An isoleucine, flanked by a leucine and a valine, marks a hydrophobic strand in our target, a bacterial type I site-specific deoxyribonuclease (possibly just one domain of it). A 68-residue minibinder is modelled pairing with that strand while laying its helix against a target helix. Every structure and binding outcome here comes from computation, with nothing measured.

Target: MSNALYESDIEQLALEILKDEHDYKILYGPDISEGKYKEREYTEVILQGRLKKAVDTINDSIPDDAREEAIKKVLRTFSVSMMENNESFHRILTEGIDIKFNVGEGKSRTEKVWLIDFTNYDNNEFLAVNQFTIVENHNHKRPDIVLFINGIPLIVIELKNPIDENADVKAAFNQLQTYKQ

Starting binder: MLYVVIYPPGAKSEDKEEKRRALEDALEAAAEFLDLVLTSPDGKPELSSALEFKVGGGDFRVEIFVVR

The two are predicted to dock like this:
Amino acid sequence: MSNALYESDIEQLALEILKDEHDYKILYGPDISEGKYKEREYTEVILQGRLKKAVDTINDSIPDDAREEAIKKVLRTFSVSMMENNESFHRILTEGIDIKFNVGEGKSRTEKVWLIDFTNYDNNEFLAVNQFTIVENHNHKRPDIVLFINGIPLIVIELKNPIDENADVKAAFNQLQTYKQ
Amino acid sequence: MLYVVIYPPGAKSEDKEEKRRALEDALEAAAEFLDLVLTSPDGKPELSSALEFKVGGGDFRVEIFVVR
Repeated sequence: MSNALYESDIEQLALEILKDEHDYKILYGPDISEGKYKEREYTEVILQGRLKKAVDTINDSIPDDAREEAIKKVLRTFSVSMMENNESFHRILTEGIDIKFNVGEGKSRTEKVWLIDFTNYDNNEFLAVNQFTIVENHNHKRPDIVLFINGIPLIVIELKNPIDENADVKAAFNQLQTYKQ
Repeated sequence: MLYVVIYPPGAKSEDKEEKRRALEDALEAAAEFLDLVLTSPDGKPELSSALEFKVGGGDFRVEIFVVR
């Protein structure tokens, strides 16, 4: 029917497809933001525990201090770029993060810490979260579905009601622009 | 980051299996585009077009925007 249930049906169907066809883990936004299974504050967009687990798995030959420094750099970079250009963040994702550390006897070396394993995708976690509420500068935003790789949000999906197809495509685009702020 | 807007076929489409298949195609297109963005050396594919998928006389529309 073209009533209030259509958007909910489409959202659940999308989650089923992501789970069944693409092997995504499915989580409900409130479950990870409140209560027993909480793993994030509403102001945090990166799922830091999942990022750390992935970085530790992917970069197991690199010292823990270097991995922790890489994670700190990611969190600082992402926080700065929330209101700005994502080019530096894209470079970190695709080229890795250079970390310099000491190897003894006054020598140092630079290692590259990876956030995504492009060689073995089984080392990555693919997660879809519906109803993911974000609070930024006292504004509440709730994308229908956010897709994460290793705790990093990469895709925001907005599902529109088919009856509202007559609504301007520019209105949907404008809504997406508010999520960039 | 990608912003994906998906417009399901009109409410007159009552075939749930056709809706599912069209949505599968839309999500697969978004996933392929994400893979392209993540493996592109410059990381900025120029995409501002709507992708339309046909489902038994109805179309899903998918619009993908790259966050710059």

Substitutions always refer to the binder, and each step is compared with the current lead, initially the starting design.

## Step 1: position 20

What does p.Arg20His do in the binder's helix?

Result: It is expected to reduce affinity. Arg20 lies against the target's Leu13 and Ile17 and forms a salt bridge with its Glu16. With histidine, no reliable pose emerges, perhaps because the shorter, mostly neutral side chain cannot fill both roles.

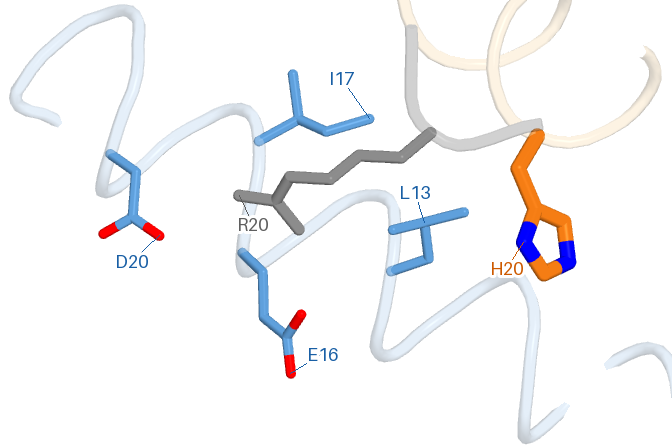
The p.Arg20His site near target Leu13, Glu16 and Ile17, with the old side chain gray, the new one orange and target residues blue. Throughout, dashed lines are the polar contacts of just the one model drawn; a bond that most other predictions lack is treated as absent in the text.

## Step 2: position 31

How does p.Ala31Phe fare further along the helix?

Result: It outperforms in silico and becomes the current lead. Alanine has no consistent partner, whereas phenylalanine reaches the target's Leu18, His22, Tyr24, Leu147 and Ile155. The ring appears to fill a largely hydrophobic pocket between helix and strands.

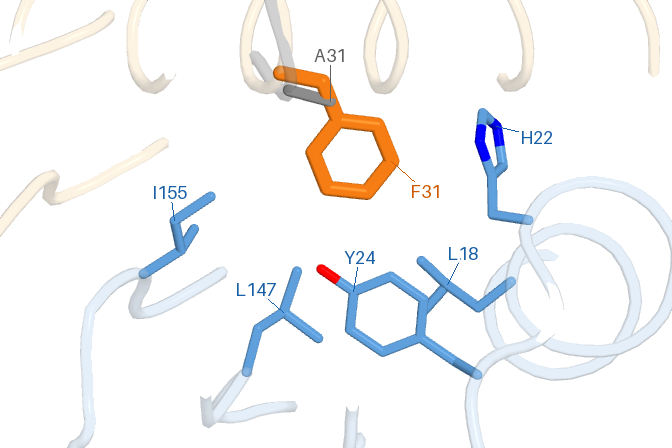
The p.Ala31Phe site with target Leu18, His22, Tyr24, Leu147 and Ile155.

## Step 3: position 23

What happens with p.Leu23Tyr, also in the helix?

Result: The predicted effect is negative. Leucine rests on the target's Leu13, Ala14 and Ile17. Tyrosine instead meets target Ile10 and Pro162 and hydrogen-bonds to the backbone of Lys160. The binder shifts, suggesting the ring is too bulky for leucine's place.

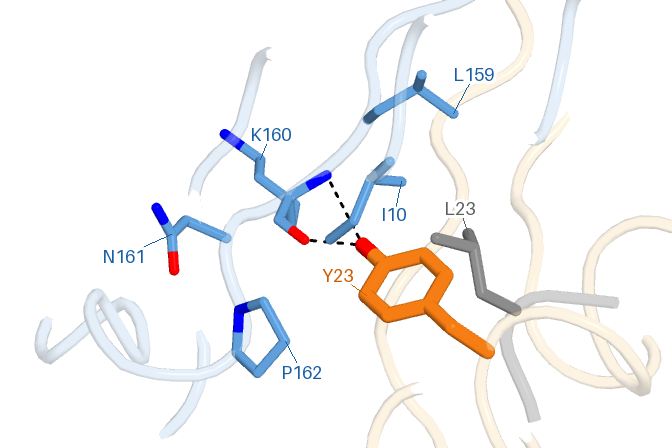
The p.Leu23Tyr site with target Ile10, Lys160 and Pro162, the old binder overlaid on the new pose.

## Step 4: position 2

How does the first strand respond to p.Leu2Gln?

Result: The variant is predicted to bind far more weakly. Leu2 makes backbone hydrogen bonds with the target's Leu154 and Val156 and leans on its Ile155. Glutamine leaves no dependable pose. It has the same backbone groups, so the loss of a hydrophobic side chain is the likely cause.

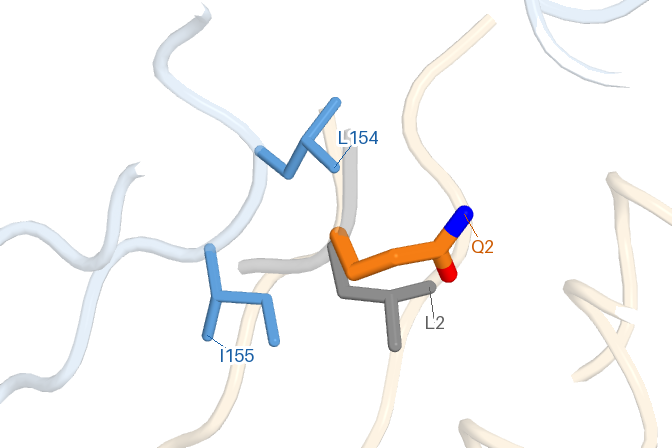
The p.Leu2Gln site with target Leu154 and Ile155.

## Step 5: position 63

What about p.Glu63Asp in the third strand?

Result: It is predicted to be tolerated, and the current lead stays. Glutamate sits against the target's Val169, which the shorter aspartate only grazes. That contact seems to matter little.

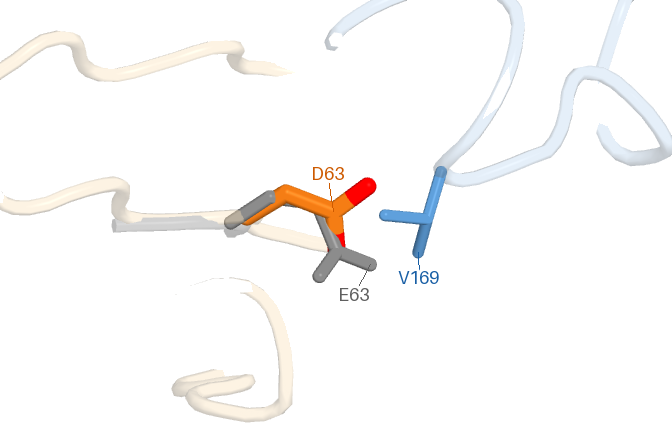
The p.Glu63Asp site with target Val169.

## Step 6: position 23

What does p.Leu23Ala do in the helix?

Result: It is expected to reduce affinity sharply. Leucine covers the target's Leu13, Ala14 and Ile17, and with only a methyl group there, the model finds no convincing pose. Together with tyrosine, this points to a need for a medium-sized hydrophobic residue.

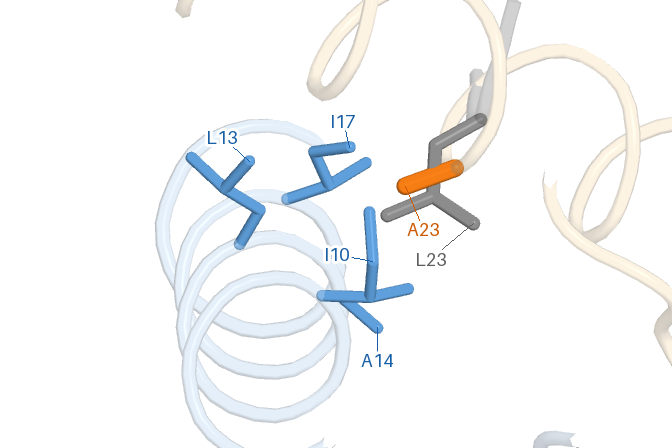
The p.Leu23Ala site with target Ile10, Leu13, Ala14 and Ile17.

## Step 7: positions 34, 63 and 68

How does p.Leu34Val + p.Glu63His + p.Arg68Ser fare, spanning helix, third strand and tail?

Result: It underperforms badly in silico. In the current lead, Leu34 contacts the target's Leu154 and Ile155, Glu63 meets its Val169, and Arg68 brushes its Asn86 and Lys180. The variant has no trustworthy pose. Shortening Leu34 is a plausible cause, but the three effects cannot be separated.

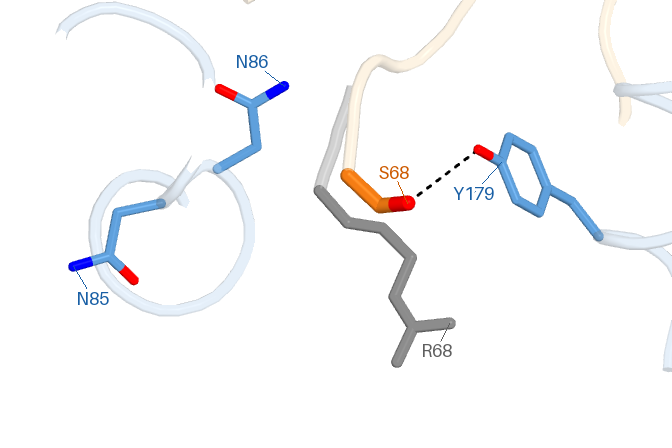
The p.Arg68Ser site with target Asn85, Asn86 and Tyr179.

## Step 8: position 11

What follows from p.Ala11Leu, in the loop before the helix?

Result: It is predicted to be advantageous and is carried forward. Alanine only skims the target's Tyr6, while leucine reaches its Ile163, probably burying more hydrophobic surface. Elsewhere, binder Leu38 gains contact with target Leu93.

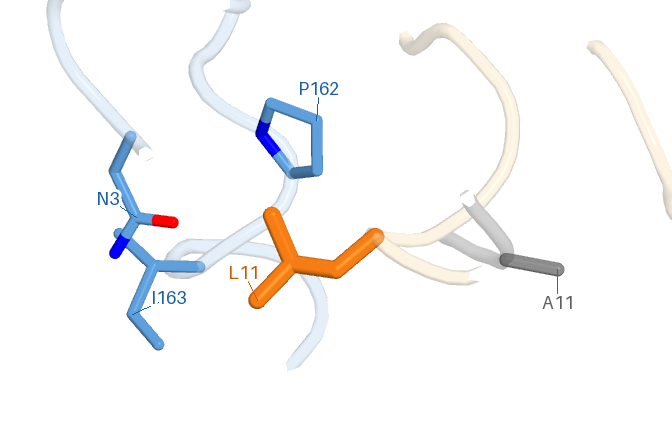
The p.Ala11Leu site with target Asn3, Pro162 and Ile163, the old binder overlaid on the new pose.

## Step 9: positions 5, 19 and 24

What does p.Val5Asn + p.Lys19Val + p.Glu24Arg do across the first strand and helix?

Result: The combination is expected to enhance affinity greatly, and all three join the current lead. Asn5 keeps valine's contact with the target's Lys160. Val19 nestles against target Leu5, Ile10 and Leu13, where lysine only brushed Leu13. Arg24 replaces a like-charge encounter with target Glu21 by a salt bridge.

The pose also shifts, and binder Leu11 gains a backbone hydrogen bond with target Leu5. This step alone cannot assign credit.

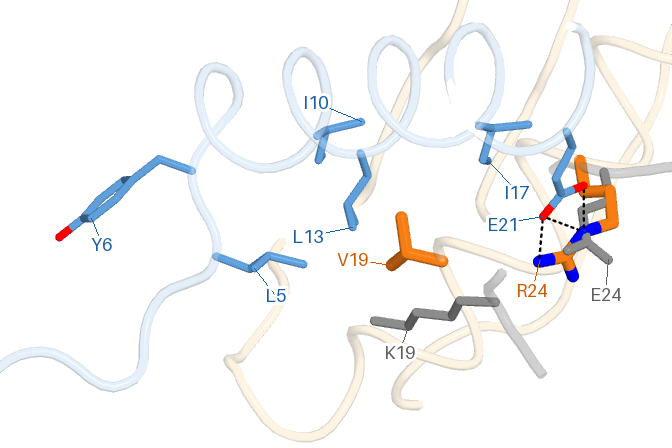
The p.Lys19Val and p.Glu24Arg sites with target Leu5, Ile10, Leu13, Ile17 and Glu21.

## Step 10: position 31

How does p.Phe31Met behave in the helix?

Result: It is predicted to be severely damaging. Methionine retains the target's His22 and Tyr24 but loses its Leu18, Leu147 and Ile155, and binder Leu11 parts from target Leu5. A slim, flexible chain apparently fills this pocket less well than a ring.

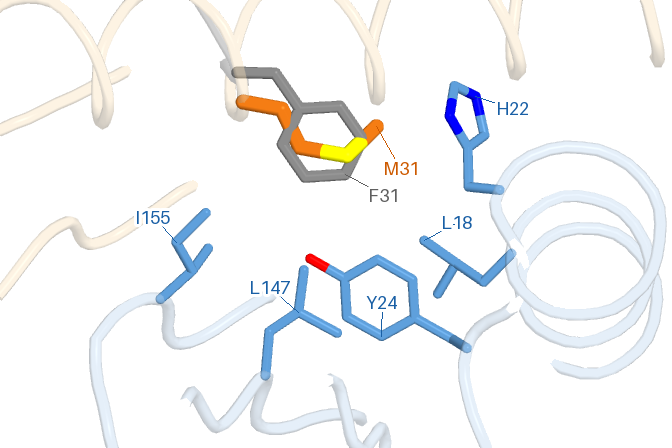
The p.Phe31Met site with target Leu18, His22, Tyr24, Leu147 and Ile155.

## Step 11: position 24

What if p.Arg24Glu restores the original helix residue?

Result: The predicted effect is neutral, so Arg24 stays. Glutamate gives up the salt bridge and puts a like charge beside the target's Glu21, though it regains contact with target Ile17. The gain in step 9 therefore probably owes more to Val19, Asn5 or both.

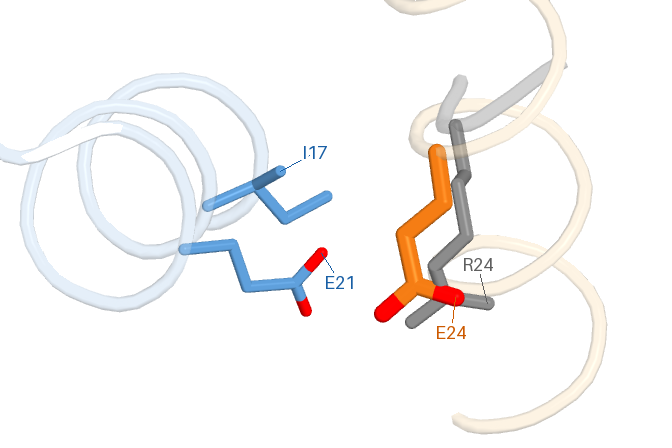
The p.Arg24Glu site with target Ile17 and Glu21.

## Step 12: position 12

How does the loop take p.Lys12His?

Result: Predicted affinity is essentially unchanged, and Lys12 is retained. Lysine grazes the target's Asn3, Ala4 and Leu5, while histidine settles against Asn3. This peripheral contact seems to add little.

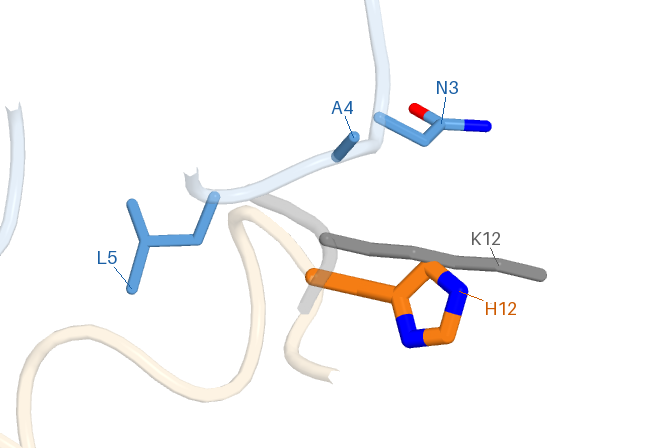
The p.Lys12His site with target Asn3, Ala4 and Leu5.

## Step 13: position 33

What comes of p.Phe33Arg in the helix?

Result: It performs about equally in silico and is not adopted. Neither side chain holds a steady contact with the target, which may explain why such different chemistry is accepted.

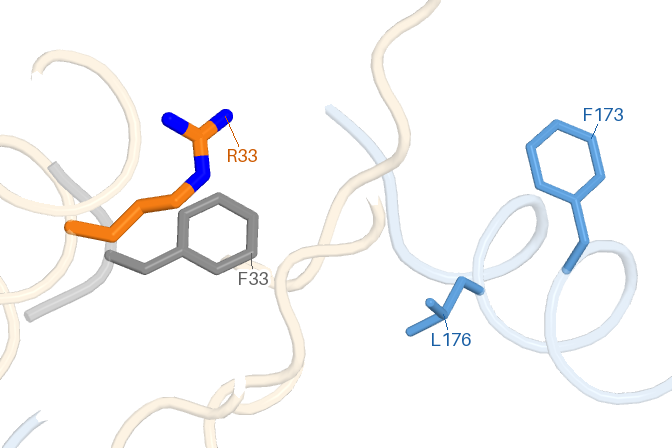
The p.Phe33Arg site with target Phe173 and Leu176.

## Step 14: positions 11, 31 and 50

How does p.Leu11Val + p.Phe31Trp + p.Ala50Val fare, in the loop, helix and second strand?

Result: It is predicted to bind more weakly. Val11 keeps its hold on the target's Leu5 but loses Ile10. Trp31 trades phenylalanine's partners for target Phe126 and Ile149, and Val50 firms up a faint contact with target Phe173. Tryptophan may be too large for the original pocket, but it is not tested alone.

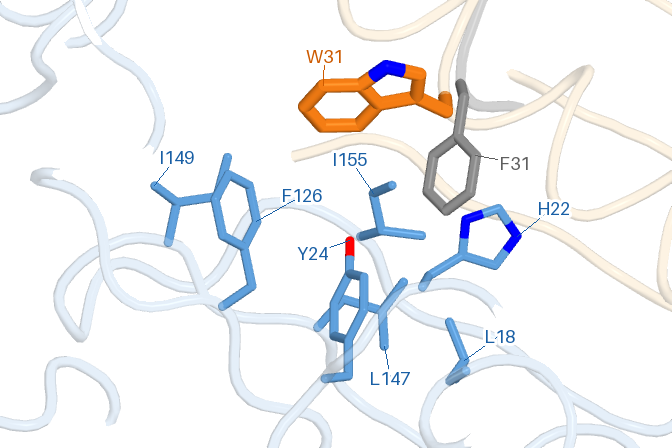
The p.Phe31Trp site with target Leu18, His22, Tyr24, Phe126, Leu147, Ile149 and Ile155.

## Step 15: position 23

What does p.Leu23Tyr do in the helix of the current lead?

Result: The predicted effect is strongly negative. Leucine now spans the target's Ile10, Leu13, Ala14 and Ile17, whereas tyrosine meets Leu5 and Ile10. The binder moves again, and its Leu11 loses the backbone bond to target Leu5. Excess bulk remains the likely explanation.

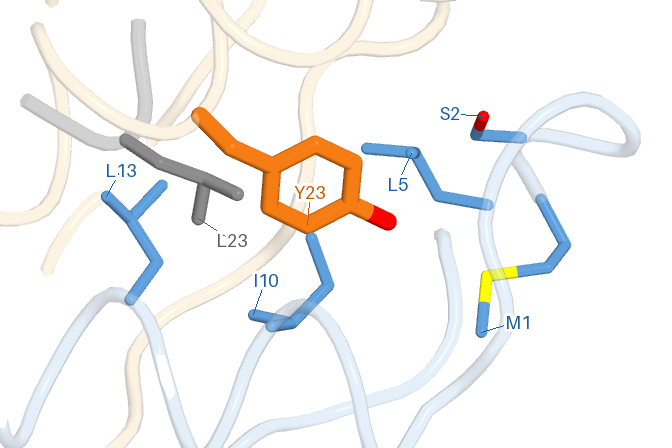
The p.Leu23Tyr site with target Leu5, Ile10 and Leu13, the old binder overlaid on the new pose.

## Step 16: position 38

What happens with p.Leu38Arg, late in the helix?

Result: It underperforms by a wide margin in silico. Both side chains touch the target's Phe118, so the contacts explain little. A charge may be costly in these mostly hydrophobic surroundings.

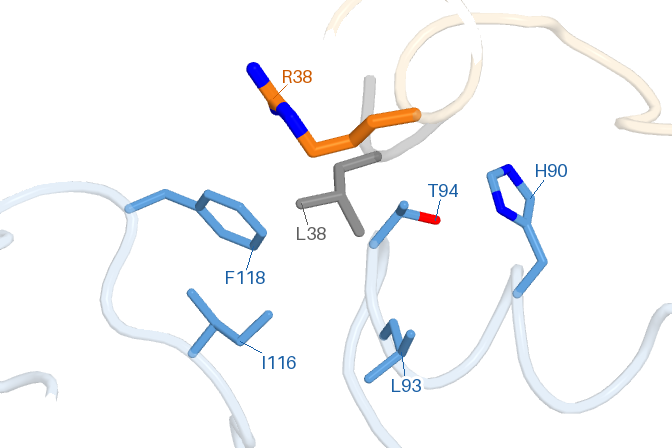
The p.Leu38Arg site with target His90, Leu93, Ile116 and Phe118.

## What this target wants

The best design comes from step 9 and carries p.Val5Asn + p.Ala11Leu + p.Lys19Val + p.Glu24Arg + p.Ala31Phe. It has a confidently modelled interface and is predicted to bind far more tightly than the start.

Final binder: MLYVNIYPPGLKSEDKEEVRRALRDALEAAFEFLDLVLTSPDGKPELSSALEFKVGGGDFRVEIFVVR

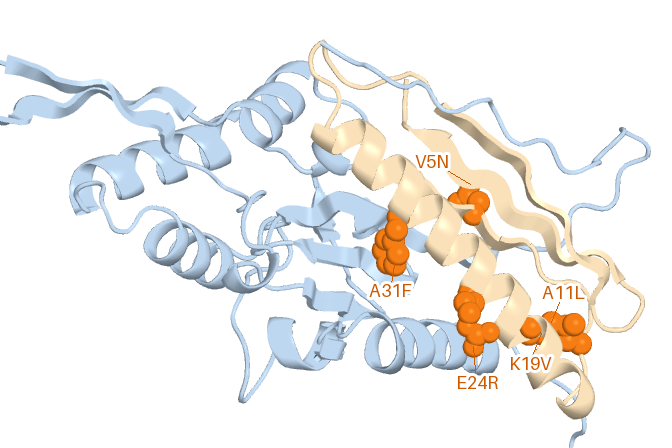
The final complex, with the target pale blue, the binder pale orange and side chains that differ from the start as orange spheres.

The predictions favor a binder whose residues 2, 4 and 6 pair through their backbone with the target strand from Leu154 to Lys160, with hydrophobic Leu2 against target Ile155. The binder's helix does best with Leu23 on the target helix, Phe31 in the pocket, Leu38 beside target Phe118 and Arg20 reaching target Glu16. Leucine is preferred to alanine at binder position 11. Val19 and Leu34 add hydrophobic contacts, though neither is tested alone.

Binder positions 12, 24, 33 and 63 accept the single substitutions tried. The models argue against glutamine at 2, histidine at 20, alanine or tyrosine at 23, methionine at 31 and arginine at 38. Above all, they favor hydrophobic side chains sized to fit their sites.